# Side-chain replacements in a minibinder against a Mycoplasmopsis cupin

A surface crowded with lysine and arginine poses a chemical problem: its flexible, well-hydrated charges must be paired without spending too much on stripping away water. Such a site, on a Cupin 2 conserved barrel domain-containing protein from Mycoplasmopsis, was the target of an 89-residue minibinder. All structures and binding outcomes here were computed, not measured.

Target sequence: MDKQISFLSTYNFTKFNFSNLKKGKEKFDLIYDSKNFYIQIIYSKKVNSSWMKNDTIENVFLLKGKAILEDENKNIIKMKKGDFLTIKEELKHKINWSSRKCIWIALHHK

Starting binder: NPEELSLDDALLLREEAEEYLRAGPSEAAIRRIGREYERRAGSEAARARVREKRRDLLALVPSPVRFVVEGALEDVEDDIDEAEARLAQ

Folding the sequences together gives this model.
């Protein structure tokens, strides 16, 4: 297929219906995927997660809501709408609490 | 929708959150406010929200009470907007 020179697609996060999401859960929408990185929109509802880590760097903005995060070194971060956080590769972290309607945009390096 | 709130219940939950902000983070205040608003709630959906908020406030590490309540207020403002939209149709 020859080169495409048009707009590809759009995505809108503002119409998500949180009643479709179970409490304590997240929904991940992959909105861009390439060789070098991918971008997700993440919807979180009253999340208290397990400890987790990424193999690569994650850059995340909180678009809506509030959350409390903790890393393996006992650092606590309160995130609100508009906040940005870089999570370094291999850093263990968790969500201690999130509001019922919490939306993130995350860029993951590959 | 079992989580859907009437306008009256959404307004009650806003009042509850504002009361938490005024009263401060004592266990006695959290239990008193939770009991009062659970009694006043008009639906099981609203009562569940009251119990959840009380549980969160009693269980979280000391003193993020204001931050958690502010998050709950943001949630409830959306609930109010949704309830008003249903009434306007």
């Amino acid at each position: 297929m020859d080169k495409q020179i048009s707009f590809l697609s759009t995505y809108n996060f503002t119409k998500f219906n949180f009643s479709n999401l179970k409490k304590g859960k997240e929904k991940f929408d992959l909105i861009y995927d390439s060789k070098n990185f991918y971008i997700q929109i993440i919807y979180s509802k009253k999340v208290n997660s397990s400890w987790m880590k990424n193999d690569t760097i994650e850059n995340v903005f909180l678009l809506k809501g509030k959350a409390i995060l903790e890393d393996e070194n006992k650092n606590i971060i309160k995130m609100k709408k508009g906040d940005f956080l870089t999570i370094k590769e291999e850093l263990k972290h968790k969500i201690n609490w999130s509001s019922r309607k919490c939306i993130w945009i995350a860029l993951h390096h590959k | 929708n079992p989580e859907e709130l009437s306008l009256d219940d959404a307004l009650l939950l806003r009042e509850e959150a504002e009361e938490y902000l005024r009263a401060g983070p004592s266990e006695a205040a959290i239990r008193r406010i939770g009991r009062e608003y659970e009694r006043r709630a008009g639906s099981e959906a609203a009562r569940a929200r009251v119990r959840e908020k009380r549980r969160d406030l009693l269980a979280l590490v000391p003193s993020p009470v204001r931050f958690v309540v502010e998050g709950a207020l943001e949630d409830v403002e959306d609930d109010i907007d949704e309830a008003e939209a249903r009434l306007a149709q």

The starting binder, the first incumbent, met the site mainly through helices 3 and 4. Replacements refer to binder positions, and each variant was built from and compared with the incumbent.

## 1. Tyr20 to Leu and Ala72 to His

The binder was altered by Tyr20 to Leu and Ala72 to His, which tightened its predicted grip. Position 20, in helix 1, stayed off the interface, while His72 in helix 4 grazed target Lys46 and Trp97. Binder Asp56 gained packing and a hydrogen bond with Trp97, and binder Phe67 reached target Met79, perhaps offsetting a lost salt bridge from binder Asp79. This variant became the incumbent.

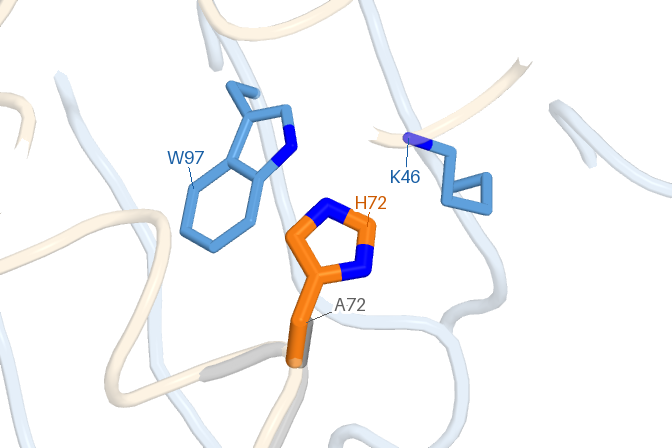
Ala72 to His beside target Lys46 and Trp97, with the old side chain gray, the new one orange and target residues blue. Only one of the repeated predictions is pictured each time, with dashes for its possible hydrogen bonds; only those that persist from model to model count as bonds in the text.

## 2. Glu70 to Arg and Asp75 to Glu

For predicted binding, Glu70 to Arg with Asp75 to Glu was very harmful, leaving no reliable bound model. In helix 4, Glu70 had rested against target Lys66, and Asp75 had hydrogen-bonded to the backbone of target Arg100 and Lys101. Added positive charge and a longer acid may together have disturbed this fit.

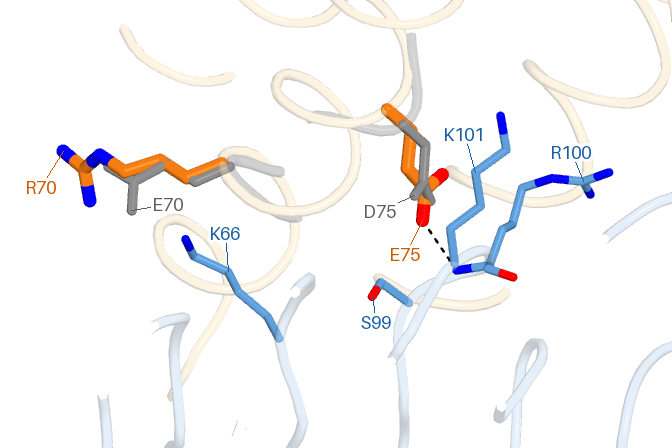
Asp75 to Glu and Glu70 to Arg, with target Lys66, Arg100 and Lys101.

## 3. Glu74 to Asp and Glu82 to Asp

The predicted outcome of Glu74 to Asp and Glu82 to Asp was a loss. Both shortened acids kept their salt bridges, to target Lys66 and Lys101 respectively. However, the binder shifted, possibly to make up the reach, and its Glu3 separated from target Lys45 and Arg100.

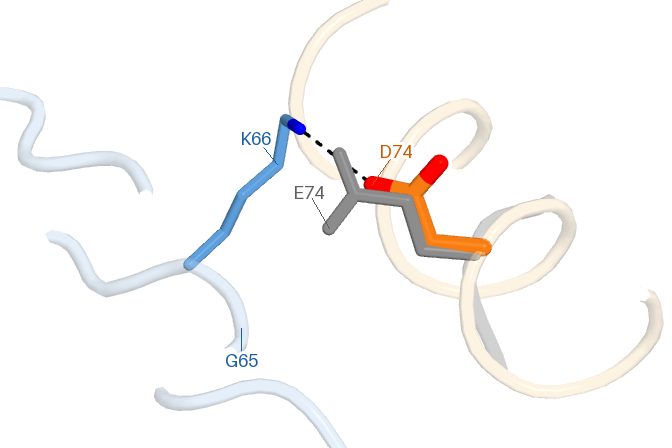
Glu74 to Asp, with target Gly65 and Lys66.

## 4. Phe67 to Tyr and Glu70 to Tyr

Under Phe67 to Tyr and Glu70 to Tyr, the modelled interface became weaker. Tyr67, in helix 4, kept most of the phenylalanine's packing, including target Ile68 and Trp97, and added hydrogen bonds to the backbone of target Ala67 and Met79. These may not have repaid the cost of dehydrating a hydroxyl. Tyr70 still lay against target Lys66, but without a complementary charge.

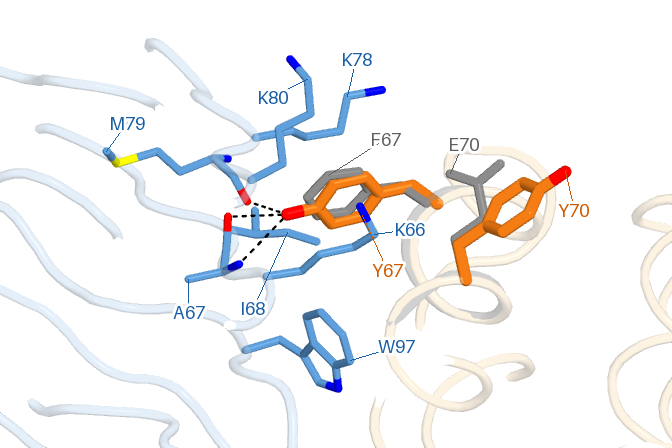
Phe67 to Tyr and Glu70 to Tyr, with target Lys66, Ala67, Ile68, Met79 and Trp97.

## 5. Glu70 to Asp and His72 to Leu

As far as predicted binding went, Glu70 to Asp with His72 to Leu was detrimental. Asp70 preserved the contact with target Lys66, and Leu72 settled against target Trp97, which histidine had only brushed. The contacts did not explain the decline.

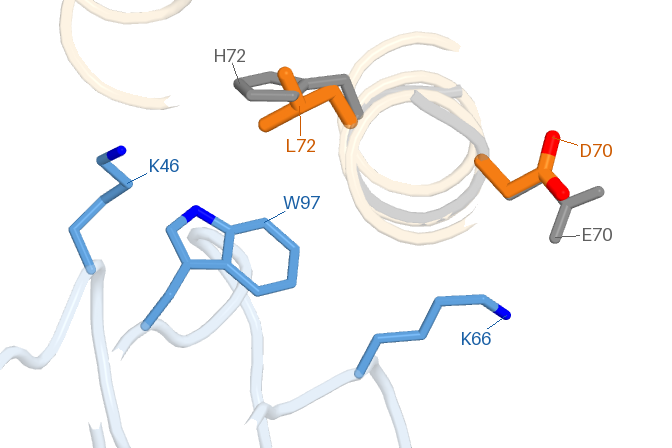
Glu70 to Asp and His72 to Leu, with target Lys46, Lys66 and Trp97.

## 6. Pro64 to Glu and Glu74 to Trp

The binder bearing Pro64 to Glu and Glu74 to Trp underperformed the incumbent in predicted binding. Glu64, in helix 4, gave up proline's light contact with target Ile68 and Lys78. Trp74 traded the salt bridge to target Lys66 for packing there and on Gly65, Lys80 and Lys81. The binder shifted, perhaps to accommodate the ring, and lost its Glu3 salt bridges, although its Glu70 now paired with Lys66.

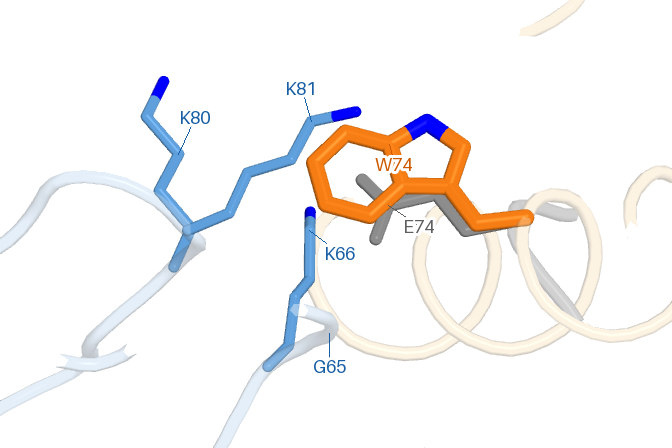
Glu74 to Trp, with target Gly65, Lys66, Lys80 and Lys81.

## 7. Phe67 to Ile and Glu74 to Tyr

Replacing Phe67 with Ile and Glu74 with Tyr greatly loosened the predicted grip, and no dependable placement emerged. Branched isoleucine probably could not reproduce the ring's broad packing from target Ile68 to Trp97, and tyrosine removed a charge partner for target Lys66.

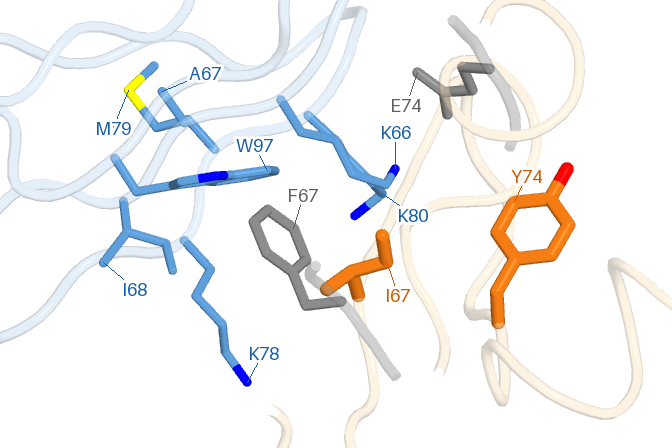
Phe67 to Ile and Glu74 to Tyr, laid onto the incumbent's pose near target Lys66, Ile68 and Trp97.

## 8. Asp56 to Glu and Gly71 to Lys

For modelled binding, Asp56 to Glu with Gly71 to Lys was severely harmful, and the binder's position became uncertain. Asp56, in helix 3, had linked target Lys46 and Trp97, an arrangement a longer acid might disrupt. Gly71, in helix 4, had skimmed target Lys66, Trp97 and Ser99, where lysine plausibly brought both crowding and repulsion.

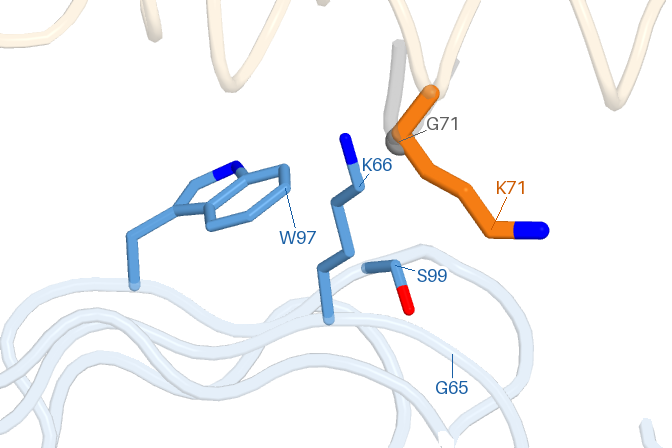
Gly71 to Lys, with target Gly65, Lys66, Trp97 and Ser99.

## 9. Glu52 to Asp and Asp78 to Asn

The computed outcome of Glu52 to Asp and Asp78 to Asn was a large loss, with no convincing complex. Glu52, in helix 3, had bridged target Lys23, Lys46 and Arg100, which a shorter acid might not span. In helix 4, neutral Asn78 could not replace the salt bridge to target Lys64.

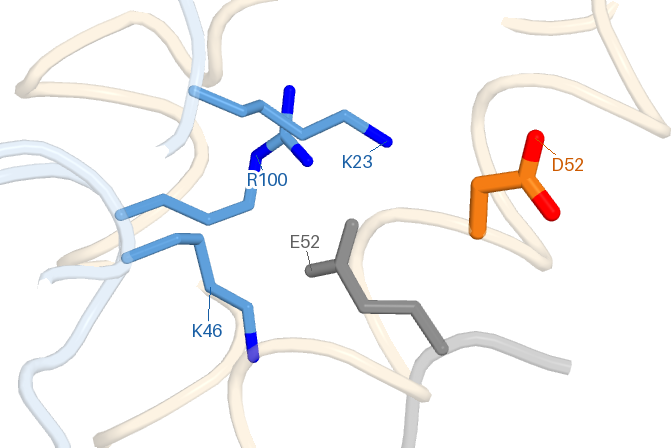
Glu52 to Asp, laid onto the incumbent's pose beside target Lys23, Lys46 and Arg100.

## 10. Glu3 to Pro and Glu70 to Arg

Under Glu3 to Pro and Glu70 to Arg, the predicted interface weakened. Proline in the N-terminal loop forfeited the salt bridges to target Lys45 and Arg100, a likely cost. Arg70 still packed against target Lys66 despite their like charges, so arginine alone did not appear to account for the failure to dock in variant 2.

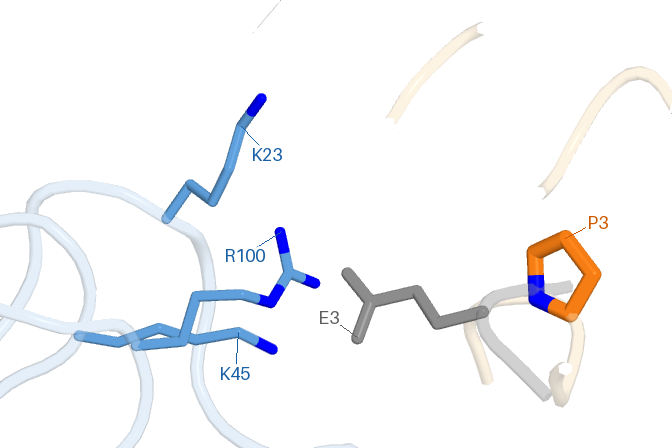
Glu3 to Pro, with target Lys23, Lys45 and Arg100.

## 11. Pro64 to Leu and Val65 to Phe

As far as predicted binding went, Pro64 to Leu with Val65 to Phe was highly beneficial. Leu64 packed against target Ile68 and Lys78, which proline had only skimmed, plausibly extending the nonpolar patch beside binder Phe67. Position 65 made no lasting target contact before or after, though an indirect contribution remained possible. Binder Leu60 and Glu70 lost their packing contacts. This variant became the incumbent.

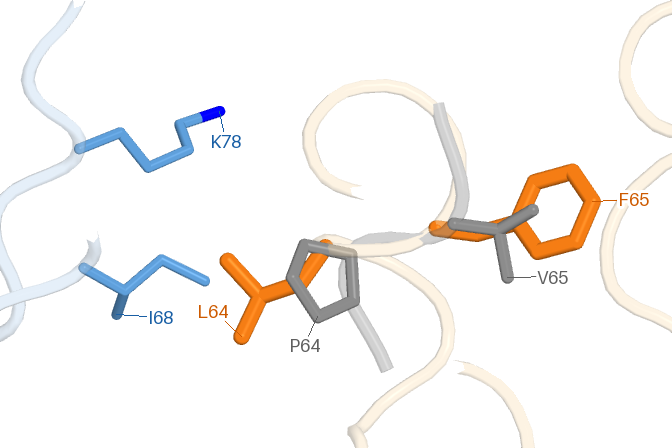
Pro64 to Leu and Val65 to Phe, with target Ile68 and Lys78.

## 12. Lys53 to Tyr and Pro62 to Ala

The binder bearing Lys53 to Tyr and Pro62 to Ala fell far below the incumbent in predicted binding and could not be placed reliably. Neither original residue had steadily touched the target, so contacts offered no explanation. Lys53 in helix 3 or Pro62 at the start of helix 4 may have supported the binder's shape.

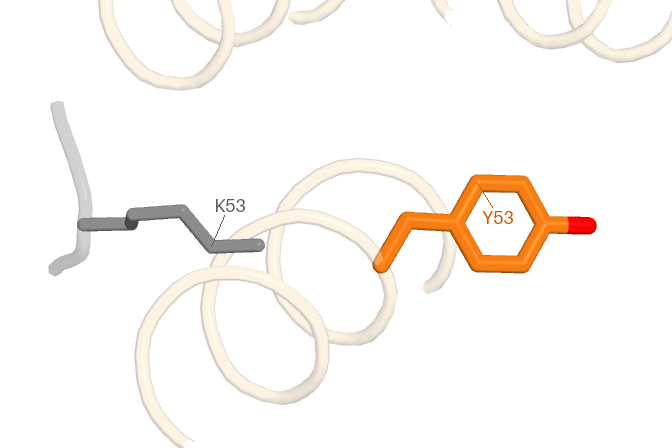
Lys53 to Tyr, laid onto the incumbent's pose, with no target residue near enough to draw.

## 13. Leu60 to Val and Val61 to Asp

The binder was altered by Leu60 to Val and Val61 to Asp, and its predicted grip tightened. Both loop positions remained clear of the target, while binder Glu70 regained contact with target Lys66. Asp61 might have capped helix 4 or added long-range attraction to the basic site, but direct contacts explained little. This variant became the incumbent.

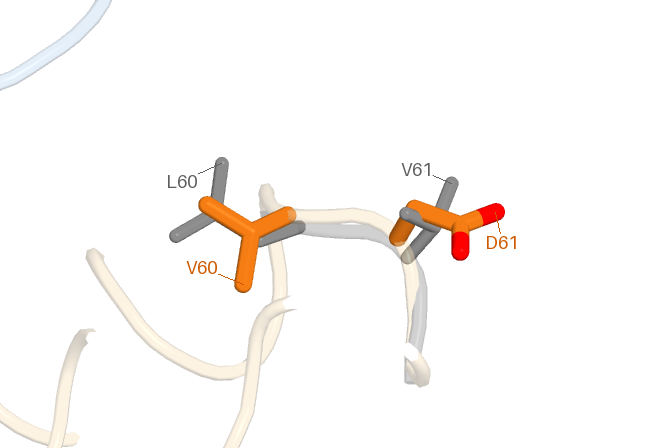
Leu60 to Val and Val61 to Asp, with no target residue close enough to show.

## 14. Glu3 to Asp and Asp75 to Glu

For predicted binding, Glu3 to Asp with Asp75 to Glu was harmful. Asp3 still reached target Arg100 but not Lys45. Glu75 gained packing on target Ser99 and kept the backbone hydrogen bond to Arg100, but lost that to Lys101. Both charges were conserved, which suggested that side-chain length mattered.

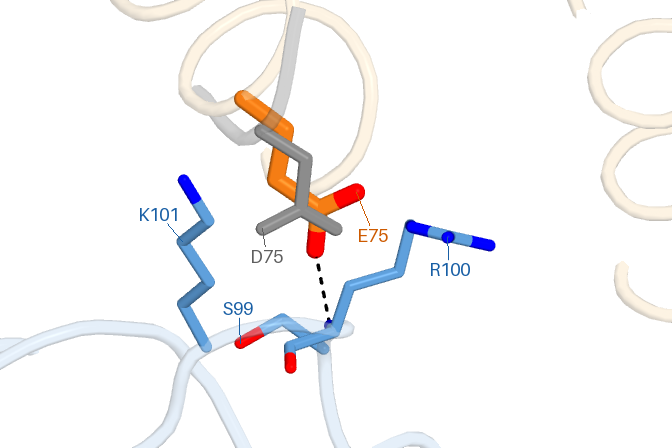
Asp75 to Glu, with target Ser99, Arg100 and Lys101.

## 15. Glu3 to Val and Phe67 to Tyr

The predicted outcome of Glu3 to Val and Phe67 to Tyr was a large loss. Val3 abandoned the salt bridges to target Lys45 and Arg100. Tyr67 again hydrogen-bonded to the backbone of target Ala67 and Met79, but stopped packing against Met79. Added hydrogen bonds again did not rescue the variant, though the cost of each replacement was unresolved.

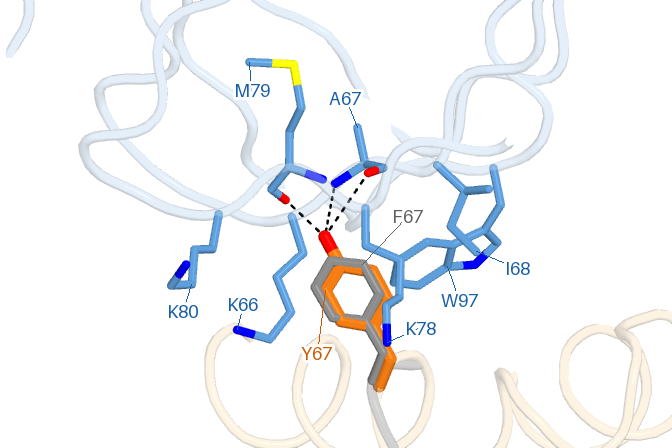
Phe67 to Tyr, with target Ala67, Ile68, Met79 and Trp97.

## 16. His72 to Ala and Asp79 to Ser

Under His72 to Ala and Asp79 to Ser, the predicted interface stayed about as strong. Only glancing contacts disappeared at these positions: His72 with target Lys46 and Trp97, and Asp79 with target Lys101. Both side chains therefore seemed dispensable here, cautioning against crediting histidine for the first variant's gain. The incumbent was retained.

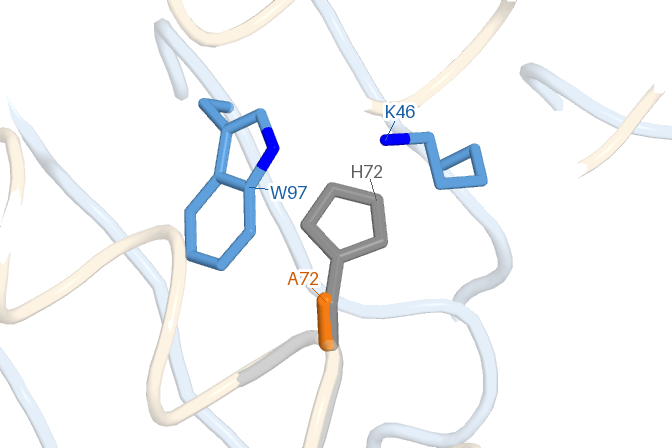
His72 to Ala, with target Lys46 and Trp97.

## What the predictions favor

The best design was variant 13, carrying Leu20, Val60, Asp61, Leu64, Phe65 and His72. Its interface was confidently modelled, and its predicted binding far exceeded that of the starting binder.

Final binder: NPEELSLDDALLLREEAEELLRAGPSEAAIRRIGREYERRAGSEAARARVREKRRDLLAVDPSLFRFVVEGHLEDVEDDIDEAEARLAQ

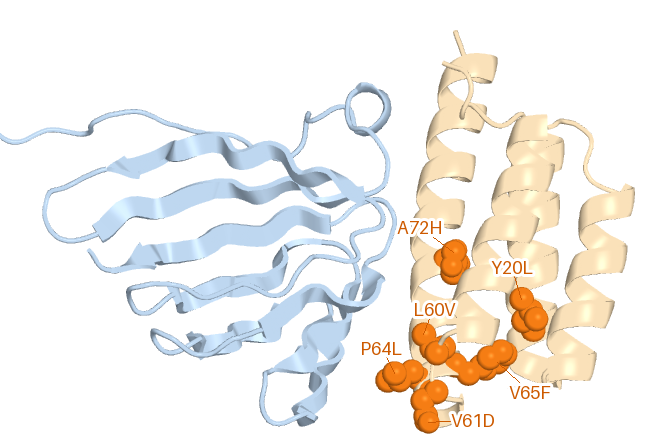
The final complex, with the target pale blue, the binder pale orange and side chains that differ from the start as orange spheres.

Because replacements came in pairs, individual preferences remained inferences. The predictions favored a nonpolar core of binder Leu64, Phe67 and Val68 over target Ile68, Lys78, Met79 and Trp97, with little bulk at binder position 71. Around it they favored acids of matched length: binder Glu3 for target Lys45 and Arg100, Glu52 for Lys23, Lys46 and Arg100, and Asp56 for Lys46 and Trp97. Along helix 4, binder Glu70 and Glu74 met target Lys66, Asp75 held the Arg100–Lys101 backbone, Asp78 paired with Lys64 and Lys101, and Glu82 with Lys101.

The predictions argued against resizing or neutralizing these acids, adding positive charge at binder positions 70 or 71, substituting Tyr or Ile for Phe67, and changing Lys53 and Pro62 together.